User: How can a nanobody grip a small hydrophobic patch surrounded by charged side chains? The target is a DUF4926 domain-containing protein from Methylobacterium.

Target sequence: MVVDSRSPADRAPTGTAFRELDRVRTLAEVIGEDGERVPVGSTGTIVAVWGAGAAFDVEFTRPVEALAAIAPEDLVLVERAGA

Starting nanobody: QVQLVESGGGLVQAGGSLRLSCAASGFSFEDVIMAWYRQAPGKQRELVAAIFSDGTANYADFVKGRFTISRGNAKNTVYLQMNSLSVEDTAVYYCATIDVGDDGLGTRYWGQGTQVTVSS

Backbone model:
């Protein structure tokens, strides 16, 4: 068993551990659930965490409204939730 | 052929500063995302900072406030100014470019890395 943090709200594991309501920015173009093209560098809000951080649902409002599942390697933190 | 060459690493005492440089060639520098990643022994490679083509930058949570990424488009070079270094910052630092060729795939190209060692 690999020792890791399972409480992202209390401590950050190695790398950025994204959490619900974090604001994030994409490092790649992503395709929303309804086929929307979300450009590289778009900012959105994490609304769900899947697989203990293997993927995140991110909600965008600009330039398009979209919901997309995004891997953590394609995200960078803009603002931590509750900041 | 994409080439990224990091420099500026070395040994520094805790509380000290270093400035890393990454010289880039083989692609249109001003149109891509440039980034710094790091990897400590036994750990996964992690994003440190990214700078977008419009000059805006974002940082990993652990870095905010201590490091500054910048780009000099005239010299095809990206920089990482690292201040207030601590032992936890010891790692190999990698320069990366993202989405070279603008194909939307987010393909990353990596430099060979430069070692940063922070002693207490």
């Amino acid at each position: 068993m690999v020792v890791d943090s399972r409480s992202p709200a209390d401590r950050a594991p190695t790398g950025t551990a994204f959490r619900e309501l974090d604001r994030v920015r994409t490092l790649a173009e992503v395709i929303g659930e309804d086929g929307e093209r979300v450009p590289v560098g778009s900012t959105g809000t994490i609304v769900a965490v899947w697989g203990a951080g293997a993927a995140f649902d991110v909600e965008f409002t600009r330039p398009v409204e979209a919901l997309a599942a995004i891997a953590p390697e394609d995200l960078v933190l803009v603002e931590r939730a509750g900041a | 052929q994409v080439q990224l060459v990091e420099s500026g690493g070395g040994l520094v005492q805790a509380g000290g500063s270093l400035r890393l440089s990454c010289a880039a060639s083989g692609f249109s520098f001003e149109d891509v995302i440039m980034a710094w990643y790091r990897q400590a022994p036994g750990k996964q490679r992690e994003l440190v900072a990214a700078i977008f083509s419009d000059g805006t930058a974002n940082y990993a949570d652990f870095v905010k406030g201590r490091f500054t990424i910048s780009r000099g488009n005239a010299k095809n070079t990206v920089y990482l100014q690292m201040n207030s270094l601590s032992v936890e910052d010891t790692a190999v630092y990698y320069c990366a470019t993202i989405d070279v060729g603008d194909d939307g795939l987010g393909t990353r190209y990596w430099g060979q890395g430069t070692q940063v060692t922070v002693s207490s």

Reply: It has to cover the patch while accommodating the charges. Numbering each chain sequentially, without an antibody scheme, binder Ile33, Leu47, Phe52 and Ile98 together cover target Leu27, Val40 and Val76. Binder Asp54, Asp61 and Arg108 form salt bridges with target Arg25, Arg80 and Asp74, respectively. Every structure and binding effect here is computed, not measured. Each mutant is built from and compared with the incumbent, the best binder so far.

User: Binder Thr56 and Asn58 in CDR2 hydrogen-bond to target Arg25, and Asn58 also contacts target Val76. Does changing Thr56 to Asp and Asn58 to Ile help or hurt?

Reply: It hurts badly in the prediction, and no reliable pose emerges. Isoleucine cannot make the amide's hydrogen bond, but either replacement could be responsible.

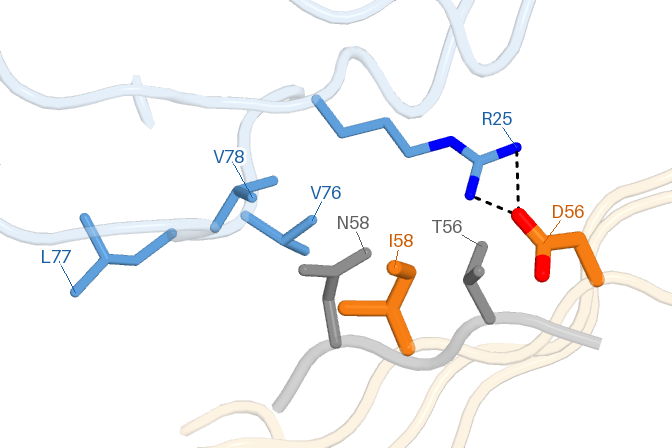
Thr56 to Asp and Asn58 to Ile, with old side chains gray, new ones orange, and target Arg25, Val76, Leu77 and Val78 blue. Dashes in these pictures mark polar contacts in a single prediction; only those that persist from model to model count as bonds in the text.

User: Binder Ile33 in CDR1 rests against target Leu27 and Val40. Predict the consequence of Ile33 to Trp for engagement.

Reply: Probably weaker engagement. The binder's placement becomes uncertain, perhaps because an indole is too bulky for this spot.

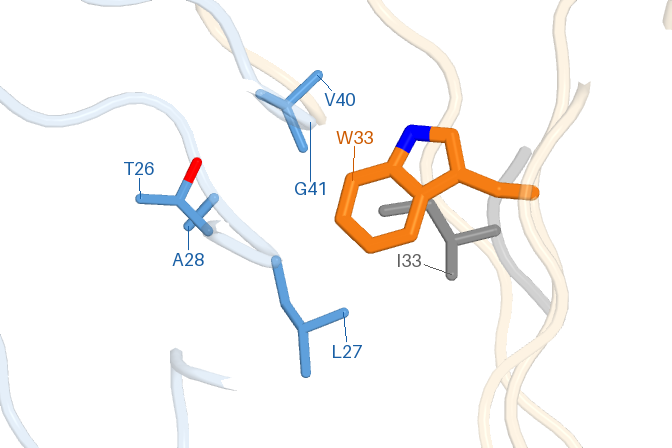
Ile33 to Trp, near target Leu27 and Val40.

User: Binder Leu105 in CDR3 has no lasting target contact. Should I expect Leu105 to Ser to leave binding intact, or change it?

Reply: Expect a large change for the better, making this mutant the incumbent. Serine only grazes target Glu29, Arg37 and Val40, but binder Gly104 gains a backbone-to-backbone hydrogen bond with target Val40. A small polar residue may let the loop settle against this charged edge.

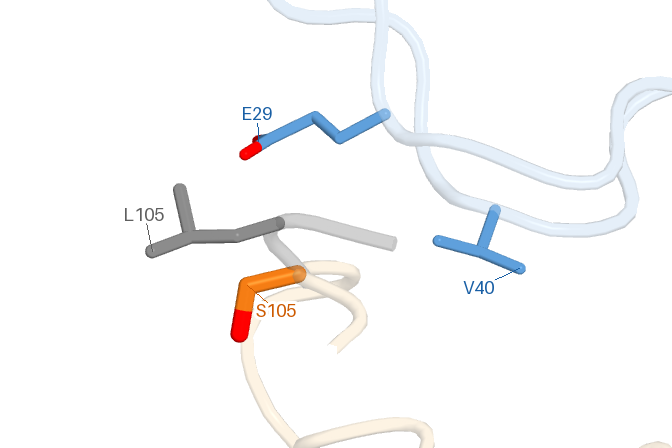
Leu105 to Ser near target Glu29 and Val40, with the old binder overlaid on the new pose.

User: Binder Gly104 now makes that bond, and Phe52 in CDR2 covers target Arg25, Leu27 and Val76. Would a mutant with Phe52 to Gln and Gly104 to Phe bind any differently from the incumbent?

Reply: Yes, far more weakly by prediction, without a dependable pose. Lost aromatic packing and a crowded loop are both plausible causes.

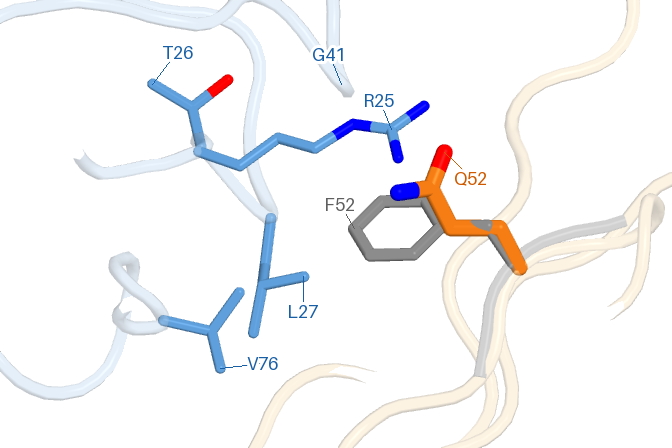
Phe52 to Gln, overlaid on the earlier pose near target Arg25, Leu27 and Val76.

User: Binder Arg108 in CDR3 pairs with target Asp74 and now hydrogen-bonds to target Leu27's backbone. Would Arg108 to Phe, plus Gly104 to Asp at the backbone contact with target Val40, help or hurt the interaction?

Reply: Hurt, severely, with no convincing complex predicted. Phenylalanine can make neither of arginine's polar contacts, though the aspartate may also disturb the loop.

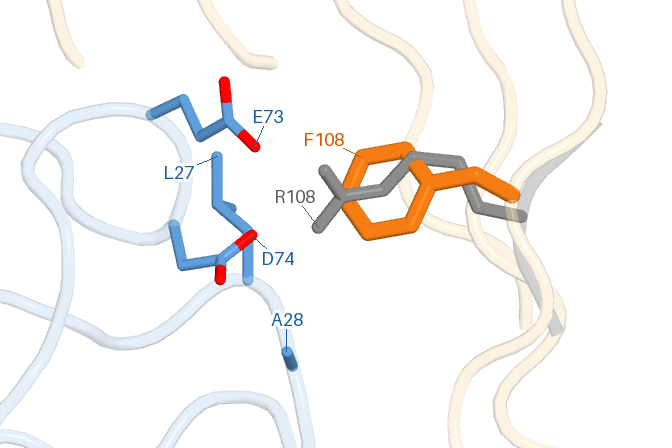
Arg108 to Phe, overlaid on the earlier pose near target Leu27 and Asp74.

User: Binder Phe52 lies on target Arg25, Leu27 and Val76, while Ile98 in CDR3 brushes target Leu27 and Val40. Does Phe52 to Trp with Ile98 to Tyr help or hurt?

Reply: It greatly hurts predicted binding, leaving the pose unresolved. Both side chains grow, so either might overfill the interface.

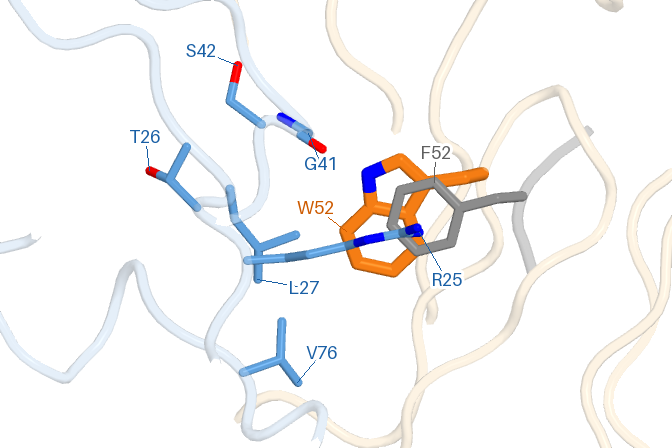
Phe52 to Trp, near target Arg25, Leu27 and Val76.

User: In the incumbent, Asn58 touches target Val76 and hydrogen-bonds to target Leu77's backbone. Predict the consequence of Asn58 to Leu.

Reply: Probably much weaker engagement. Leucine sits against target Arg25, Val76 and Val78, and binder Asp99 takes over from binder Val100 against target Val40. The new packing apparently cannot compensate for the lost hydrogen bond to the target strand.

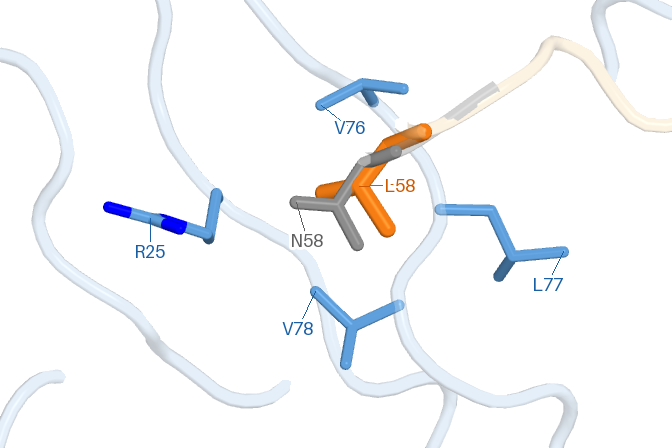
Asn58 to Leu, near target Arg25, Val76, Leu77 and Val78.

User: In CDR3, Val100 meets target Val40, and Arg108 holds target Leu27 and Asp74. Should I expect Val100 to Lys with Arg108 to Gly to leave binding intact?

Reply: Expect it to change, much for the worse. No trustworthy pose results. One replacement puts charge at a hydrophobic contact and the other removes a salt bridge, so both may contribute.

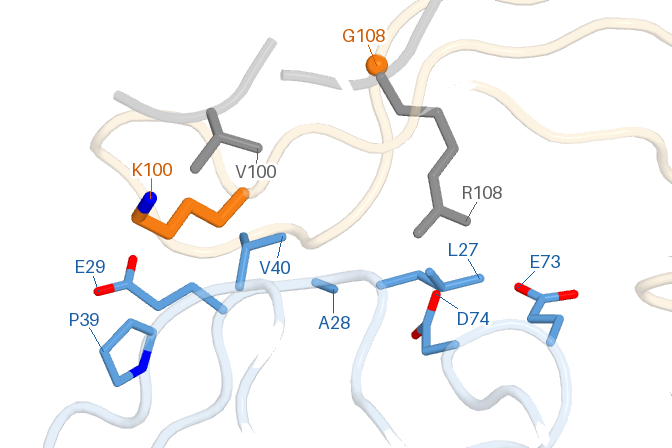
Val100 to Lys and Arg108 to Gly, overlaid on the earlier pose near target Leu27, Val40 and Asp74.

User: Binder Asp103 in CDR3 lightly contacts target Glu29 and Arg37. Would Asp103 to Trp make the nanobody bind any differently?

Reply: Yes, much more weakly, as modelled. Tryptophan finds no stable partner. Binder Asp54 and Thr56 gain polar contacts with target Arg25, and Phe52 reaches target Gly41. However, binder Asn58 and Gly104 lose their bonds to the target backbone, and framework Tyr37 loses its packing against target Glu73. Those losses seem to outweigh the gains.

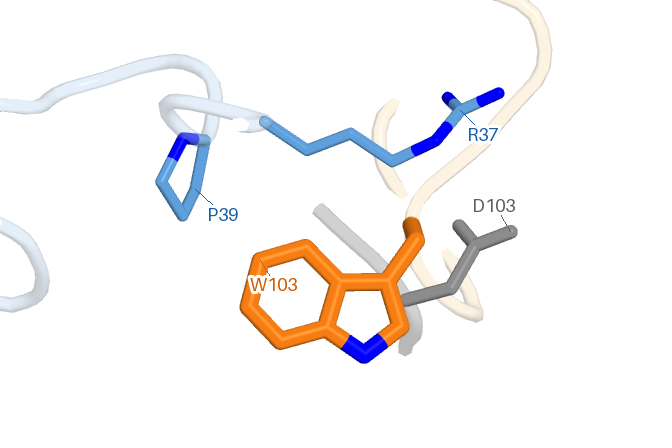
Asp103 to Trp, near target Arg37 and Pro39.

User: Binder Gly104 bonds to target Val40 through its backbone. Would Gly104 to Met alone help or hurt the interaction?

Reply: Hurt, according to the prediction. Methionine makes no lasting contact and the pose shifts. Binder Phe52, Thr56 and Asn58 gain contacts with target Gly41 or Arg25, while framework Tyr37 and Leu47 lose theirs with target Glu73 and Leu27. The backbone bond may depend on glycine's small size or flexibility, which also fits the phenylalanine and aspartate mutants.

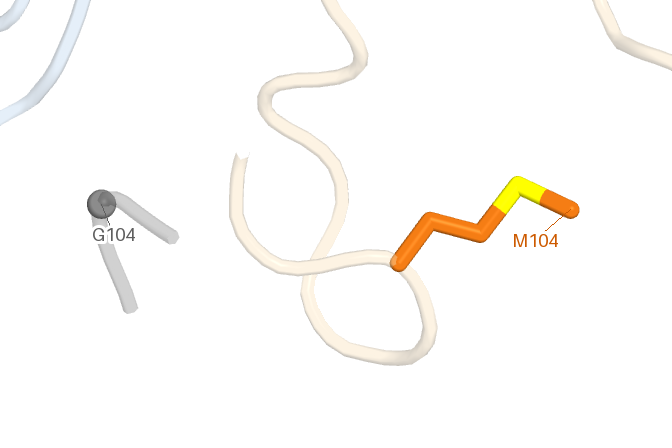
Gly104 to Met, with the old binder overlaid on the new pose and no target residue close enough to draw.

User: Binder Arg108 links target Asp74 and the backbone of target Leu27. Does Arg108 to Asp help or hurt?

Reply: It hurts computed binding sharply, and no clear pose survives. This single replacement shows that the position matters, probably because aspartate forfeits both bonds and faces another negative charge.

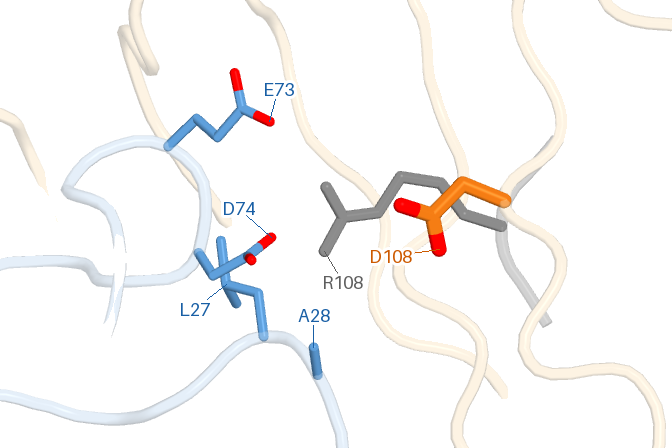
Arg108 to Asp, overlaid on the earlier pose near target Leu27, Glu73 and Asp74.

User: Binder Val100 nestles against target Val40. Predict the consequence of Val100 to Asp.

Reply: Probably far weaker engagement. Aspartate hardly reaches that valine. A carboxylate is costly to strip of water, and a hydrocarbon partner likely offers little in return.

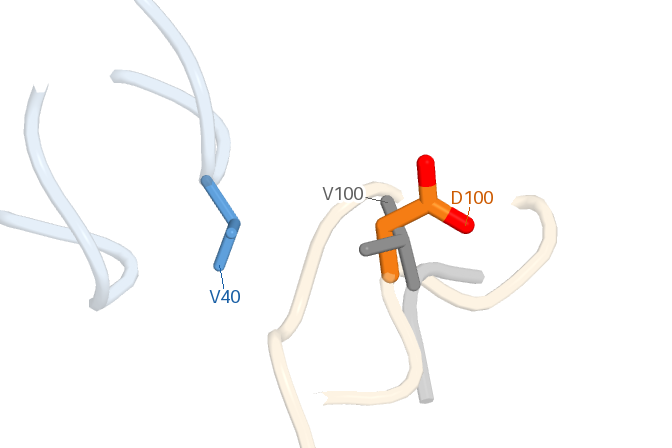
Val100 to Asp, beside target Val40.

User: Binder Phe52 covers target Arg25, Leu27 and Val76, while binder Asn58 contacts target Val76 and Leu77. Should I expect Phe52 to Tyr with Asn58 to Ser to preserve binding or change it?

Reply: Change it, with a steep predicted decline and no settled pose. The added hydroxyl may not fit, or serine may be too short to reach the target backbone.

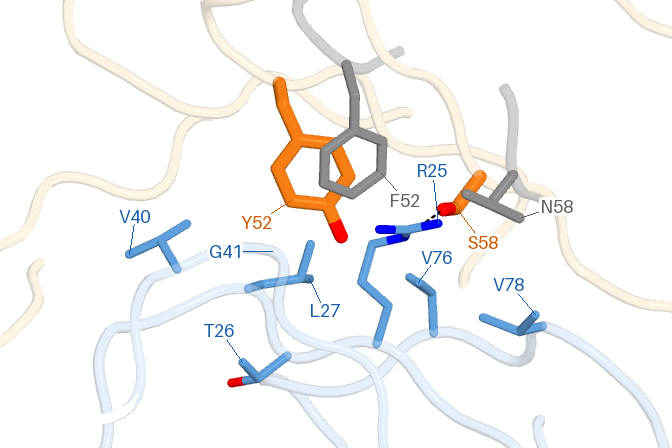
Phe52 to Tyr and Asn58 to Ser, near target Arg25, Leu27 and Val76.

User: Binder Asn58 bonds to target Leu77, and binder Arg108 to target Leu27 and Asp74. Would Asn58 to Leu with Arg108 to Tyr leave binding any different?

Reply: Yes, it is predicted to be far weaker, and the binder cannot be reliably placed. The leucine is already damaging alone, so tyrosine's share is unclear.

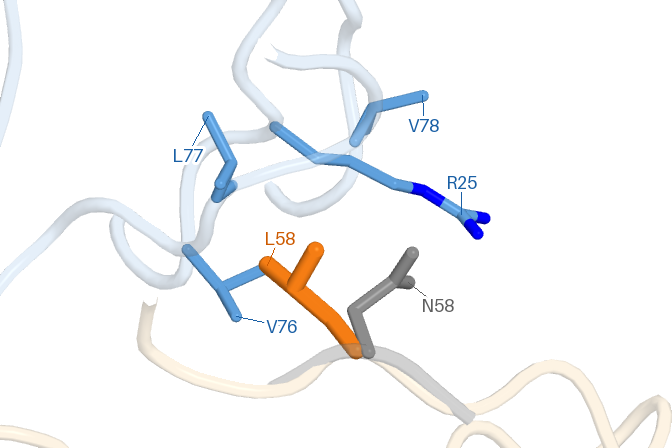
Asn58 to Leu, overlaid on the earlier pose near target Val76 and Leu77.

User: Neither Phe29 in CDR1 nor Asp99 in CDR3 consistently touches the target. Would Phe29 to Ser with Asp99 to Ile help or hurt the interaction?

Reply: Help, the prediction says. This mutant becomes the incumbent, carrying both replacements alongside Ser105. Neither new residue consistently touches the target, so contacts do not explain the gain, and neither can be credited alone.

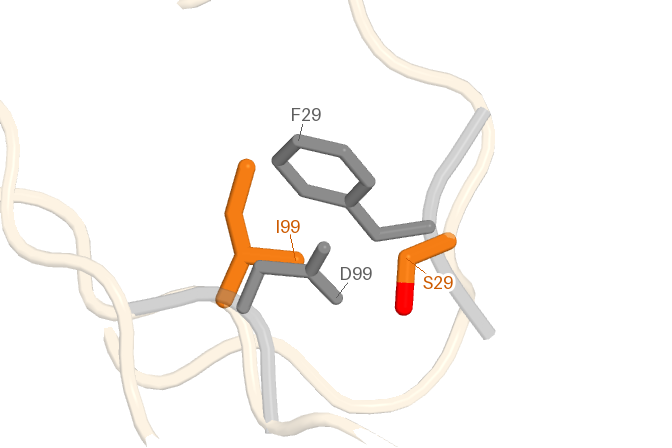
Phe29 to Ser and Asp99 to Ile, with no target residue close enough to draw.

User: Binder Tyr59 in CDR2 skims target Val76 and Leu77, and binder Ser105 skims target Glu29 and Val40. Does Tyr59 to Val with Ser105 to Lys help or hurt?

Reply: It hurts modelled binding greatly. Valine keeps no regular contact, while lysine lies against target Glu29 but close to the positive target Arg37. Binder Asp54 gains a salt bridge to target Arg25, and binder Asp61 loses packing against target Arg80. Lysine's charge or bulk may be the trouble, though losing the tyrosine could also matter.

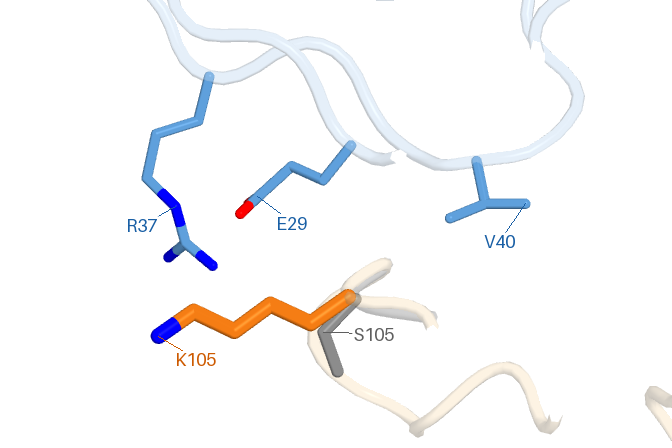
Ser105 to Lys, near target Glu29, Arg37 and Val40.

User: With binder Tyr59 grazing target Val76 and Leu77, and binder Val100 against target Val40, predict the consequence of Tyr59 to Trp plus Val100 to Leu.

Reply: Probably weaker engagement. Both new residues keep their predecessors' partners, so the contacts offer no clear explanation.

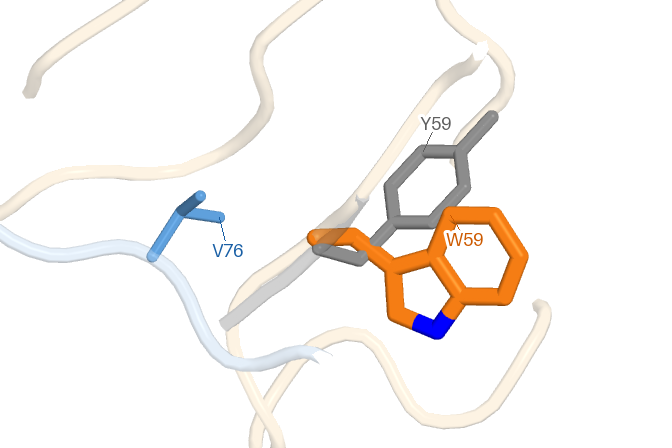
Tyr59 to Trp, beside target Val76.

User: Should I expect binding to stay intact with Tyr59 to Asp, at the same light contact, and Arg108 to Leu, at the link to target Leu27 and Asp74?

Reply: No, expect it to become much worse. Aspartate just brushes target Val76, and leucine has no firm partner. Binder Asp54 and Ile98 gain contacts with target Arg25 and Leu27, while binder Tyr37 and Asp61 lose packing. Losing arginine's bonds is a likely cause, though this pair does not isolate it.

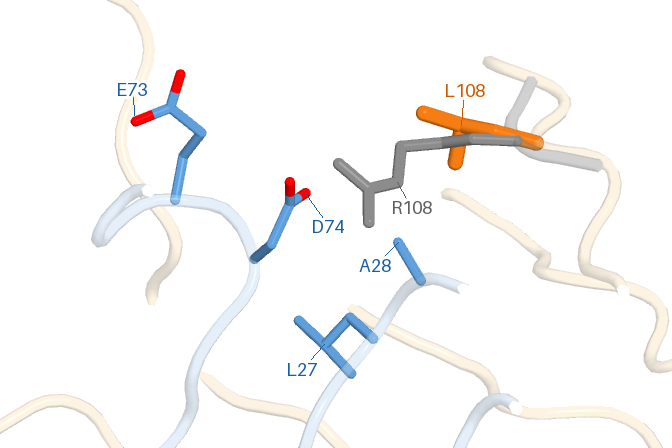
Arg108 to Leu, near target Leu27, Glu73 and Asp74.

User: Binder Phe52 rests on target Arg25, Leu27 and Val76. Would Phe52 to Asp help or hurt the interaction?

Reply: Hurt, heavily, with no credible pose predicted. Although aspartate could in principle pair with the arginine, this spot seems to need a ring spanning the nonpolar surface.

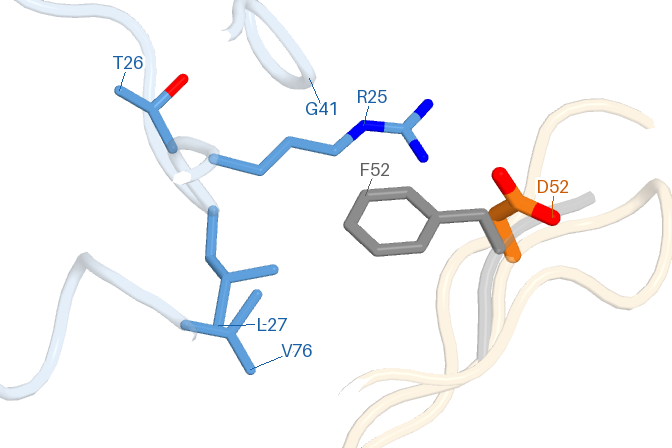
Phe52 to Asp, overlaid on the earlier pose near target Arg25, Leu27 and Val76.

User: Which design ranks highest overall?

Reply: The one with Leu105 to Ser, Phe29 to Ser and Asp99 to Ile. It is predicted to bind far better than the start, with a confidently modelled interface.

Its sequence: QVQLVESGGGLVQAGGSLRLSCAASGFSSEDVIMAWYRQAPGKQRELVAAIFSDGTANYADFVKGRFTISRGNAKNTVYLQMNSLSVEDTAVYYCATIIVGDDGSGTRYWGQGTQVTVSS

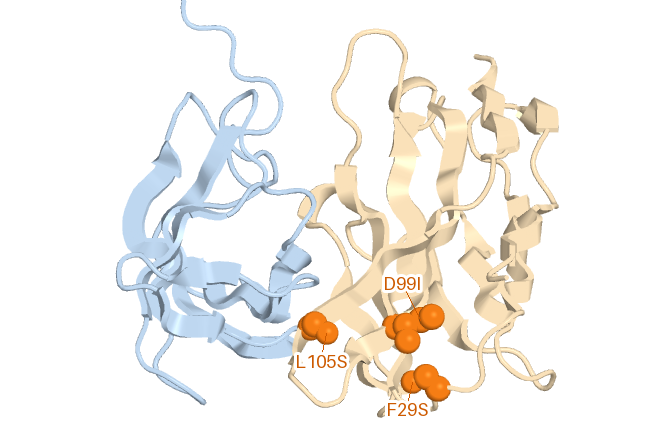
The whole final complex, with the target pale blue, the binder pale orange and side chains that differ from the start as orange spheres.

User: What does this target want from a binder?

Reply: The predictions favor closely fitted hydrophobic side chains: binder Ile33, Leu47 and Phe52 over the patch formed by target Leu27 and Val76, and binder Val100 against target Val40. Around these, they favor hydrogen bonds from binder Tyr37, Asn58, Gly104 and Arg108 to the backbones of target Glu73, Leu77, Val40 and Leu27, respectively. Binder Arg108 and Asp61 add salt bridges to target Asp74 and Arg80. The roles of binder Tyr37, Leu47 and Asp61 rest on modelled contacts alone.

In the binder's loops, the predictions prefer glycine at 104, a small polar residue at 105, and Ser29 with Ile99 as a pair. They disfavor negative charge at 52, 100 or 108, extra bulk at 33, 103 or 104, and trading the hydrogen bond of Asn58 for more hydrophobic contact.